Target, a bacterial divergent 4Fe-4S mono-cluster domain-containing protein: MPTRLQSYEAPGITVTFDPTVCTHSAVCLRGLPAVFDVRRKRWIHAEAASADEVAAQVARCPSGALQVVREPQAD

Starting design, a 94-residue minibinder: SPAAIARKTTSIIMKLAQAMEEMPDDKADELIKELSDLYDRFMKWLNKNAGADGKVKSASEIDKDDYKDLRDIHKGMKKLKRKYIGGADDDDNS

Predicted complex (target, then binder):
Amino acid sequence: MPTRLQSYEAPGITVTFDPTVCTHSAVCLRGLPAVFDVRRKRWIHAEAASADEVAAQVARCPSGALQVVREPQAD
Amino acid sequence: SPAAIARKTTSIIMKLAQAMEEMPDDKADELIKELSDLYDRFMKWLNKNAGADGKVKSASEIDKDDYKDLRDIHKGMKKLKRKYIGGADDDDNS
């Protein structure tokens, strides 16, 4: 079965996850547990922190399995 | 090595997380109930035995009881993977 790129949308930011790229370091689970928590059916809640915090944490993930797509907020 | 076991444990957690998104809600709730204690123990283990960059301490740097705990966590995670996902369970994790 092909692995699907998964998207998790929030205001101003979308987080994508590619499990085929993941090196399984758990950096994001430890760094932003409000956002990255597998004890719920949808494990990424990109709305649980600011878009800046989410983007910064995603940038710290070493494999590039997590990516962000930022869009300007018009408020 | 502890790094390899921790990496395999995280791999299982990620596979379970992806499977949960496709399960009926009641089945996902059962998995979450069984996963929660193991996940909490693993996160605490990582906070003690790995740096913020994800680099896990060597076997000589890790307390013997902590290393046993990692192996027990990993075994528990493998059981959950087999119960809820299936797949190979023995040779690629040794």

The site is mostly loops. On the target, a stretch from C22 to R30 leads into a short helix, and a second stretch runs from F36 to W43, with the hydrophobic V38 followed by the basic R39, R40, K41 and R42. Strand residues Y8 and F17 lie alongside. The binder covers this surface with its first two helices and the loop after each. Every structure and binding outcome here comes from prediction, not measurement.

## Mutant 1

What does D25N/I32L, in the binder's second helix, do to the starting design?

It comes out behind in the prediction. Binder D25 forms a salt bridge with target K41, which the uncharged asparagine reduces to a hydrogen bond. L32 lies against target R39 and R40 as isoleucine did, but binder M20, E21 and L35 lose packing contacts. The missing charge or the altered side-chain shape could be responsible.

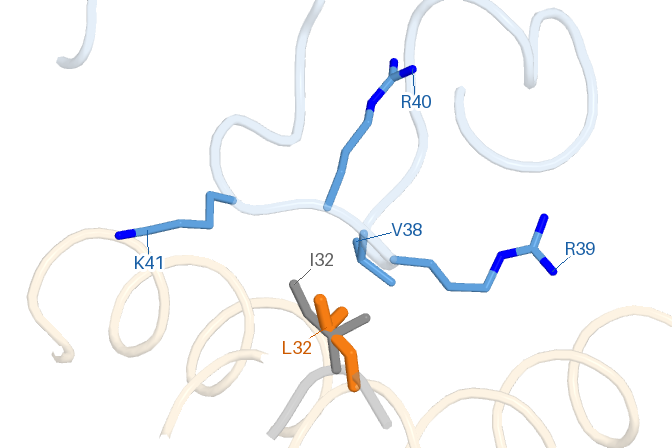
I32L beside target V38, R39, R40 and K41, with the old side chain gray, the new one orange and the target blue. Here and below, any dashes link polar atoms that lie close in one sampled model; the text goes by what most predictions agree on, which may be fewer bonds.

## Mutant 2

How does I32Q/Y39I/M43Y compare with the starting design?

This mutant falls far behind, and the prediction cannot place it reliably on the target. In the starting design, binder I32 rests on target R39 and R40, Y39 on target V38 and R39, and M43 on target L29. Changing polarity, shape and bulk along this face of the second helix plausibly spoils the fit, though no single replacement can be blamed.

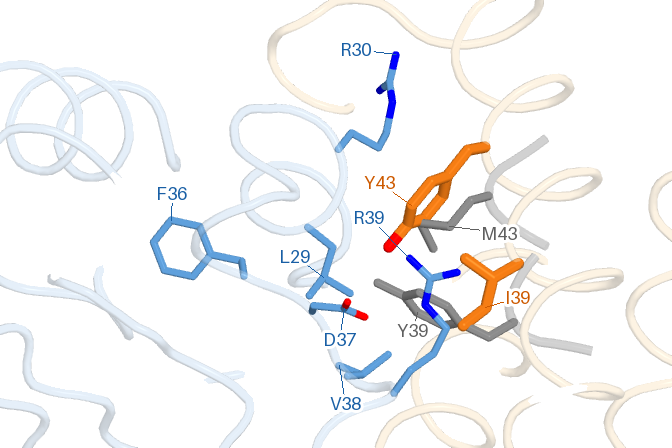
Y39I and M43Y near target L29, R30, V38 and R39.

## Mutant 3

Where does M20D/Y39M/N47T/D53V land?

It lands far behind the starting design, with no dependable bound structure. The replacements remove the methionine that lies against target K41, the ring over target V38 and R39, and the asparagine that hydrogen-bonds to target R30. Binder D53 only grazes target V27. With the new contacts unknown, the cause remains open.

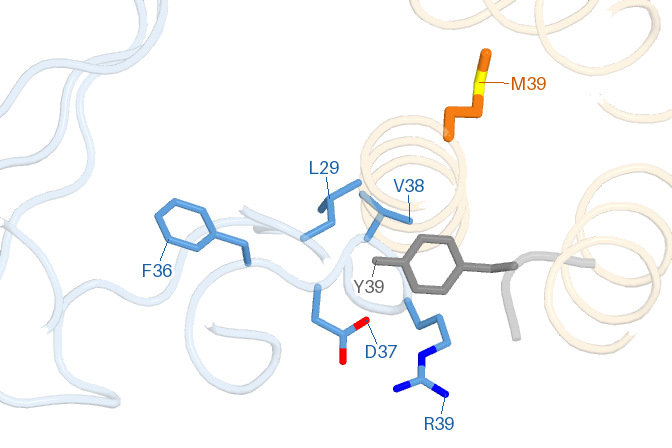
Y39M, superimposed on the earlier design's pose, near target L29, V38 and R39.

## Mutant 4

What follows from M43S/A50P, in the second helix and the loop after it?

The prediction puts it behind the starting design. Serine is too short to keep binder M43's contact with target L29, although binder Y39 now reaches that leucine. Meanwhile, the backbone hydrogen bonds from binder positions 46, 50 and 51 to target R30 disappear. Proline restricts the backbone and may reshape the loop that holds this arginine.

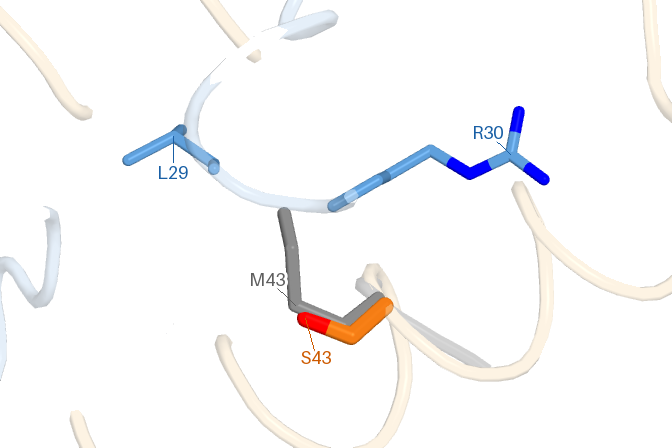
M43S beside target L29 and R30.

## Mutant 5

How do two lysines in the first helix, R7K/M20K, fare?

They finish about level with the starting design, which stays in place. Binder position 7 brushes target T23 and H24 with either residue. K20 keeps methionine's packing on target K41 and adds hydrogen bonds to the backbone of target V38, R40 and K41. These bring no net gain, perhaps because lysine must shed water and sit beside an already positive loop.

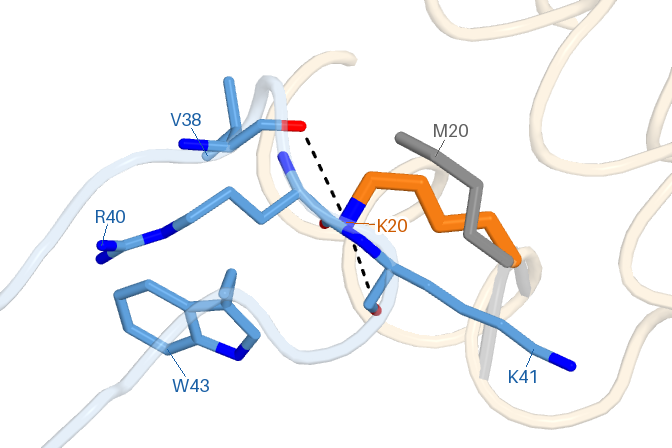
M20K among target V38, R40, K41 and W43.

## Mutant 6

What is the effect of Q18Y/M20I/A52P?

It comes out ahead and becomes the best design so far. Binder Q18 packed only on target P19, whereas tyrosine also reaches target P2 and F17. A flat aromatic ring suits such proline and phenylalanine surfaces. I20 still lies against target K41 and adds a hydrogen bond to it through the binder backbone. P52, like alanine, scarcely meets the target. The first two replacements are the likelier contributors, despite packing lost at binder A28 and L35.

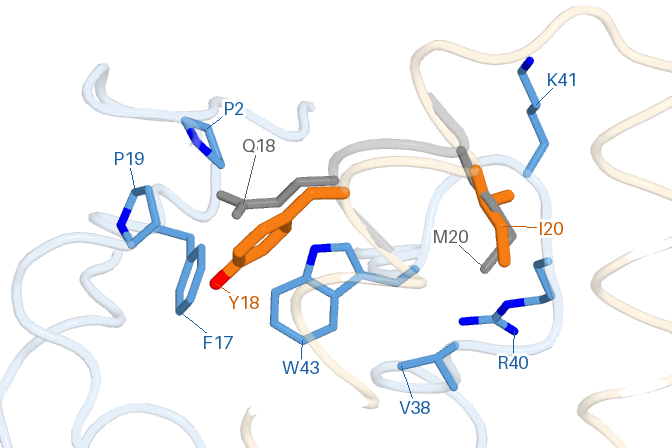
Q18Y and M20I with target P2, F17, P19 and K41.

## Mutant 7

Starting now from mutant 6, what does E21L/D40N do?

The prediction is essentially unchanged, and neither replacement is kept. Leucine gives up binder E21's hydrogen bond and packing with target Y8 but stays against target R42. N40 turns a salt bridge with target R39 into a hydrogen bond, while binder E22 gains a salt bridge with target R4. Either the original polar contacts matter little or the new one compensates.

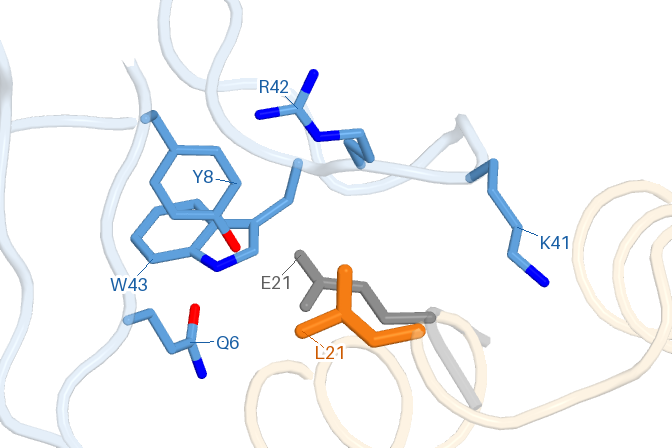
E21L near target Y8, K41, R42 and W43.

## Mutant 8

How does S11K/E30A compare with mutant 6?

The two are roughly tied, so mutant 6 remains the best design so far. Binder position 11 lies against target H24 as either serine or lysine, and position 30 has no lasting contact in either form. The longer side chain finds no new partner, consistent with a tolerant position.

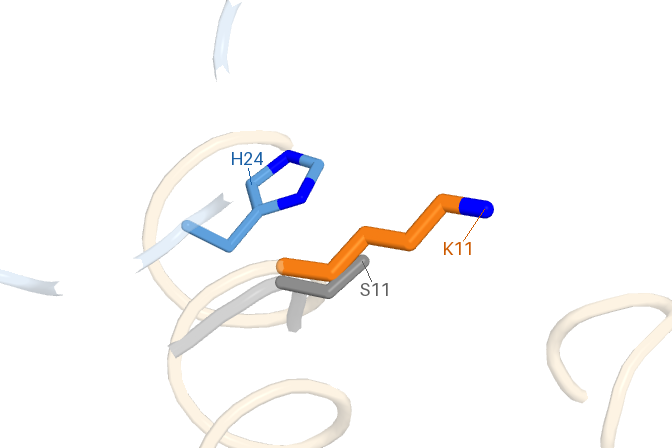
S11K beside target H24.

## Mutant 9

What happens with K8H/S11K/R71I/D91N?

This mutant moves ahead of mutant 6, and all four replacements carry forward. Only binder K11 engages the target, resting on H24 as serine did. Position 8 in the first helix, 71 in the third and 91 in the tail make no consistent contact. Since S11K brought no gain in mutant 8, the others may act indirectly, but the contacts do not explain the result.

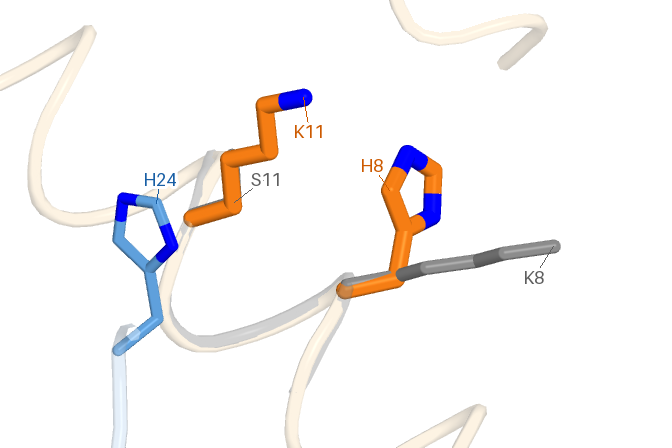
S11K and K8H with target H24.

## Mutant 10

Taking mutant 9 as the reference, where does K11R/I32V/Y39S/D53E finish?

It finishes far behind. Binder R11 stays on target H24, but the shorter V32 loses target R40, and S39 hardly reaches target V38 and R39. The backbone hydrogen bonds from binder I20 and M23 to target K41 also vanish. E53 gains a salt bridge with target R60, yet this and some new packing elsewhere apparently cannot offset a looser hold on the basic loop.

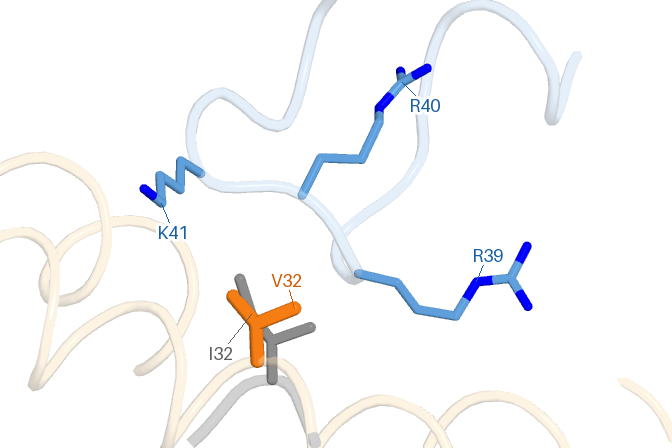
I32V beside target R39, R40 and K41.

## Mutant 11

What does the prediction make of R7V/T10R/D25N/Y39F?

It places this mutant well behind mutant 9, by a large margin. Binder V7 keeps contact with target H24, but R10 loses it and retains only target A26. N25 again trades the salt bridge with target K41 for a hydrogen bond. F39 preserves tyrosine's packing and adds target L29, so the damage may lie elsewhere. Arginine could crowd the space where T10 fitted, which would agree with binder M14 also leaving H24.

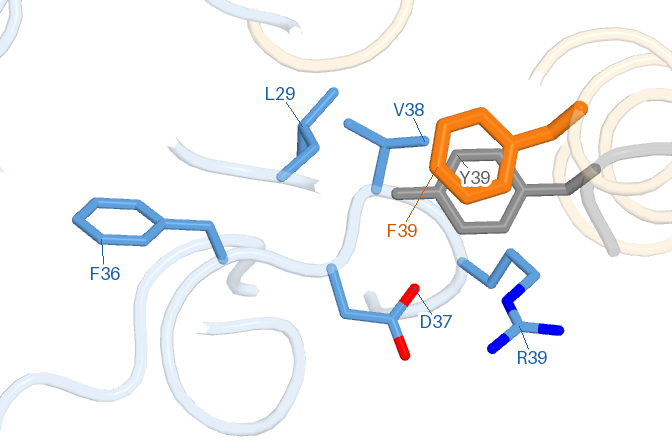
Y39F near target L29, V38 and R39.

## Mutant 12

How does the pair Y18S/I32A perform?

It trails mutant 9 by a wide margin. Serine abandons binder Y18's contacts with target F17 and P19, and alanine keeps target R39 but cannot reach R40. Binder I20 also loses its backbone hydrogen bond to target K41. Both replacements strip away nonpolar surface, which probably matters more than the hydrogen bond that binder S36 gains with target R39.

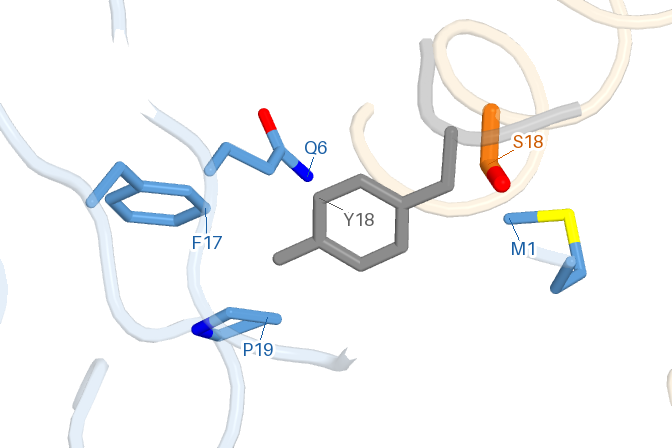
Y18S near target Q6, F17 and P19.

## Mutant 13

What comes of Y39K/L46Q/N47D, all in the second helix?

The mutant drops far behind mutant 9, and its position on the target is uncertain. Lysine puts a positive charge where binder Y39 covered target V38 and R39, a likely mismatch. Binder L46 and N47 both held target R30, through packing and hydrogen bonds. Aspartate might seem a natural partner for that arginine, but it does not rescue this combination.

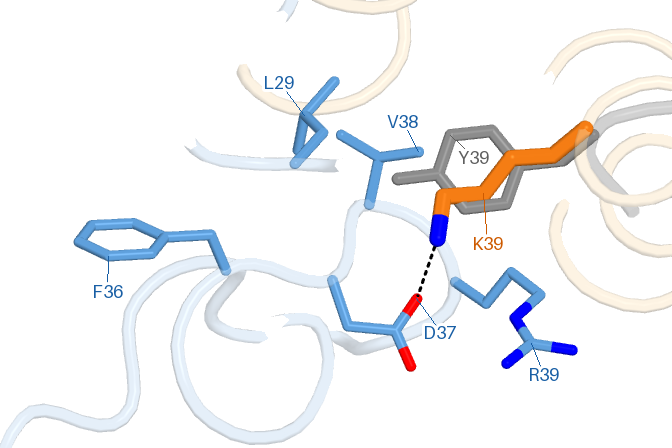
Y39K near target L29, D37, V38 and R39.

## Mutant 14

How does M14F/E21L, in the first helix, compare with mutant 9?

It pulls ahead in the prediction and is now the best design so far. Binder M14 sits among target F17, H24 and W43. Phenylalanine keeps these partners and also reaches target L29, and its rigid ring is well suited to such an aromatic, hydrophobic pocket. L21 again leaves target Y8 while staying on R42. Because E21L was part of the neutral mutant 7, M14F is the likelier source of the gain, though it is never tested alone.

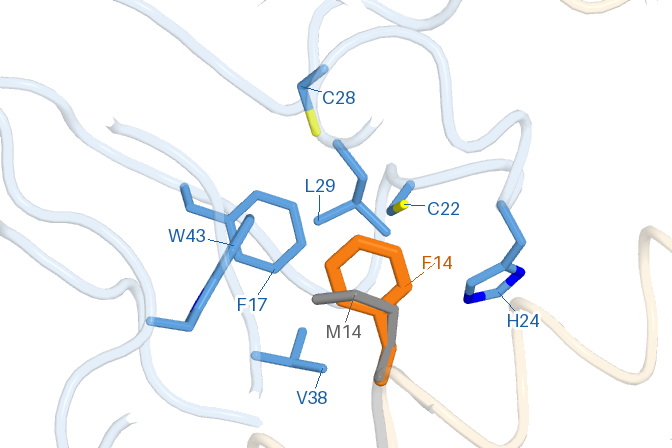
M14F among target F17, H24, L29 and W43.

## Mutant 15

Applied to mutant 14, what does R7Q/L35G do?

The result is far behind. Binder Q7 keeps arginine's hydrogen bond to the backbone of target T23 but no longer packs on H24. G35 loses leucine's faint touch on target V38, and binder L21 leaves target R42. These losses look small for so large a drop. Glycine tends to destabilize helices, so L35G may weaken the structure that presents the neighboring interface residues.

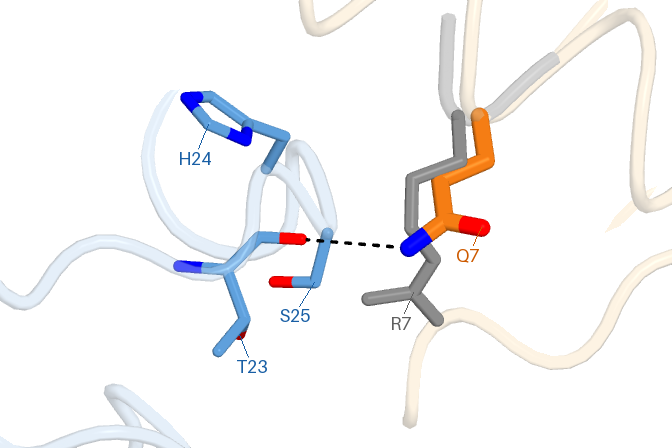
R7Q beside target T23, H24 and S25.

## Mutant 16

Where does K11Q/I20Y/M23Q/M43R stand?

It stands far behind mutant 14. Binder Q11 remains on target H24. The bulkier Y20 spreads across target R39, R40 and K41, but the backbone hydrogen bonds from binder positions 20 and 23 to K41 are lost. R43 leaves target L29 for R30 and P33, bringing like charges together. Broader contact at position 20 seems not to compensate for these disruptions.

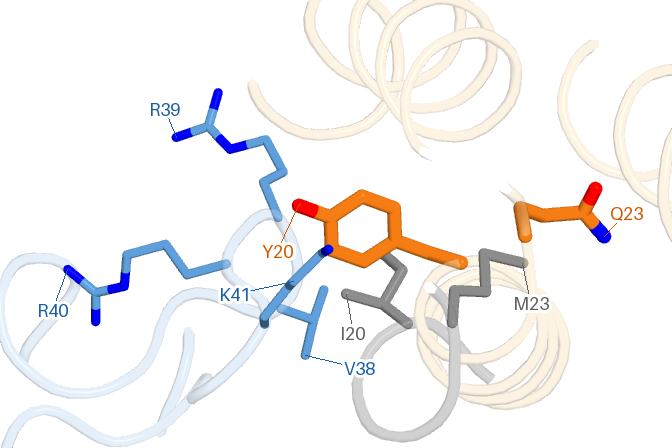
I20Y and M23Q near target V38, R39, R40 and K41.

## Mutant 17

What is the outcome of D40N/M43I?

This pair comes out behind mutant 14 and is not kept. Binder N40 holds target R39 by a hydrogen bond instead of a salt bridge, and the shorter, branched I43 only skims target L29. D40N was tolerated in mutant 7, so the loss of methionine's reach is the more probable cause.

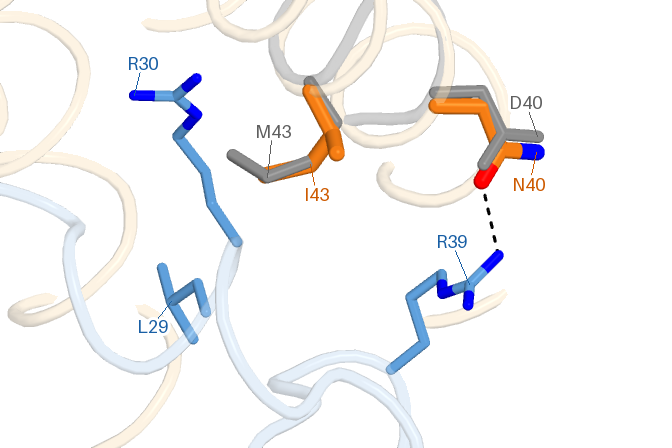
M43I and D40N with target L29, R30 and R39.

## What this target wants

The best design overall is mutant 14, which carries K8H/S11K/M14F/Q18Y/M20I/E21L/A52P/R71I/D91N. It comes out far ahead of the starting design in the prediction, with a confidently modelled interface.

Its sequence: SPAAIARHTTKIIFKLAYAILEMPDDKADELIKELSDLYDRFMKWLNKNAGPDGKVKSASEIDKDDYKDLIDIHKGMKKLKRKYIGGADDNDNS

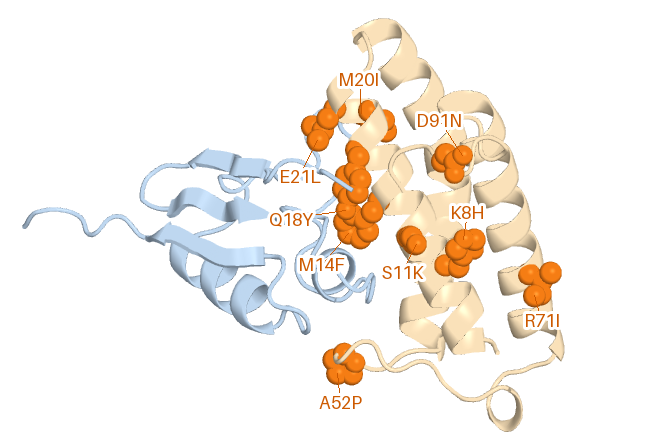
The final complex, with the target pale blue, the binder pale orange and side chains that differ from the start as orange spheres.

On the binder's first helix, the predictions favor aromatic side chains: F14 in the pocket formed by target F17, H24, L29 and W43, and Y18 over target F17 and P19. Binder R7 and the small T10 sit against target H24, and I13 and A17 against target V38. Isoleucine suits binder position 20, where its backbone and that of M23 hold target K41. Positions 11 and 21 appear more tolerant.

On the second helix, the predictions favor keeping the original hydrophobic residues: I32 against target R39 and R40, Y39 against target V38 and R39, and M43 against target L29. Every mutant that alters one of them falls behind, although always with other replacements present. Binder D25 and D40 complement target K41 and R39, with D40 seemingly the more dispensable. Binder L46, N47, A50 and G51 surround target R30, largely through backbone hydrogen bonds.

The predictions argue against shrinking the large packing residues, adding positive charge at binder positions 39 or 43, and placing glycine at 35 or proline at 50. Extra polar contacts do not reliably help, so the favored approach is to fill the target's hydrophobic patches while preserving the hold on its R30 and K41.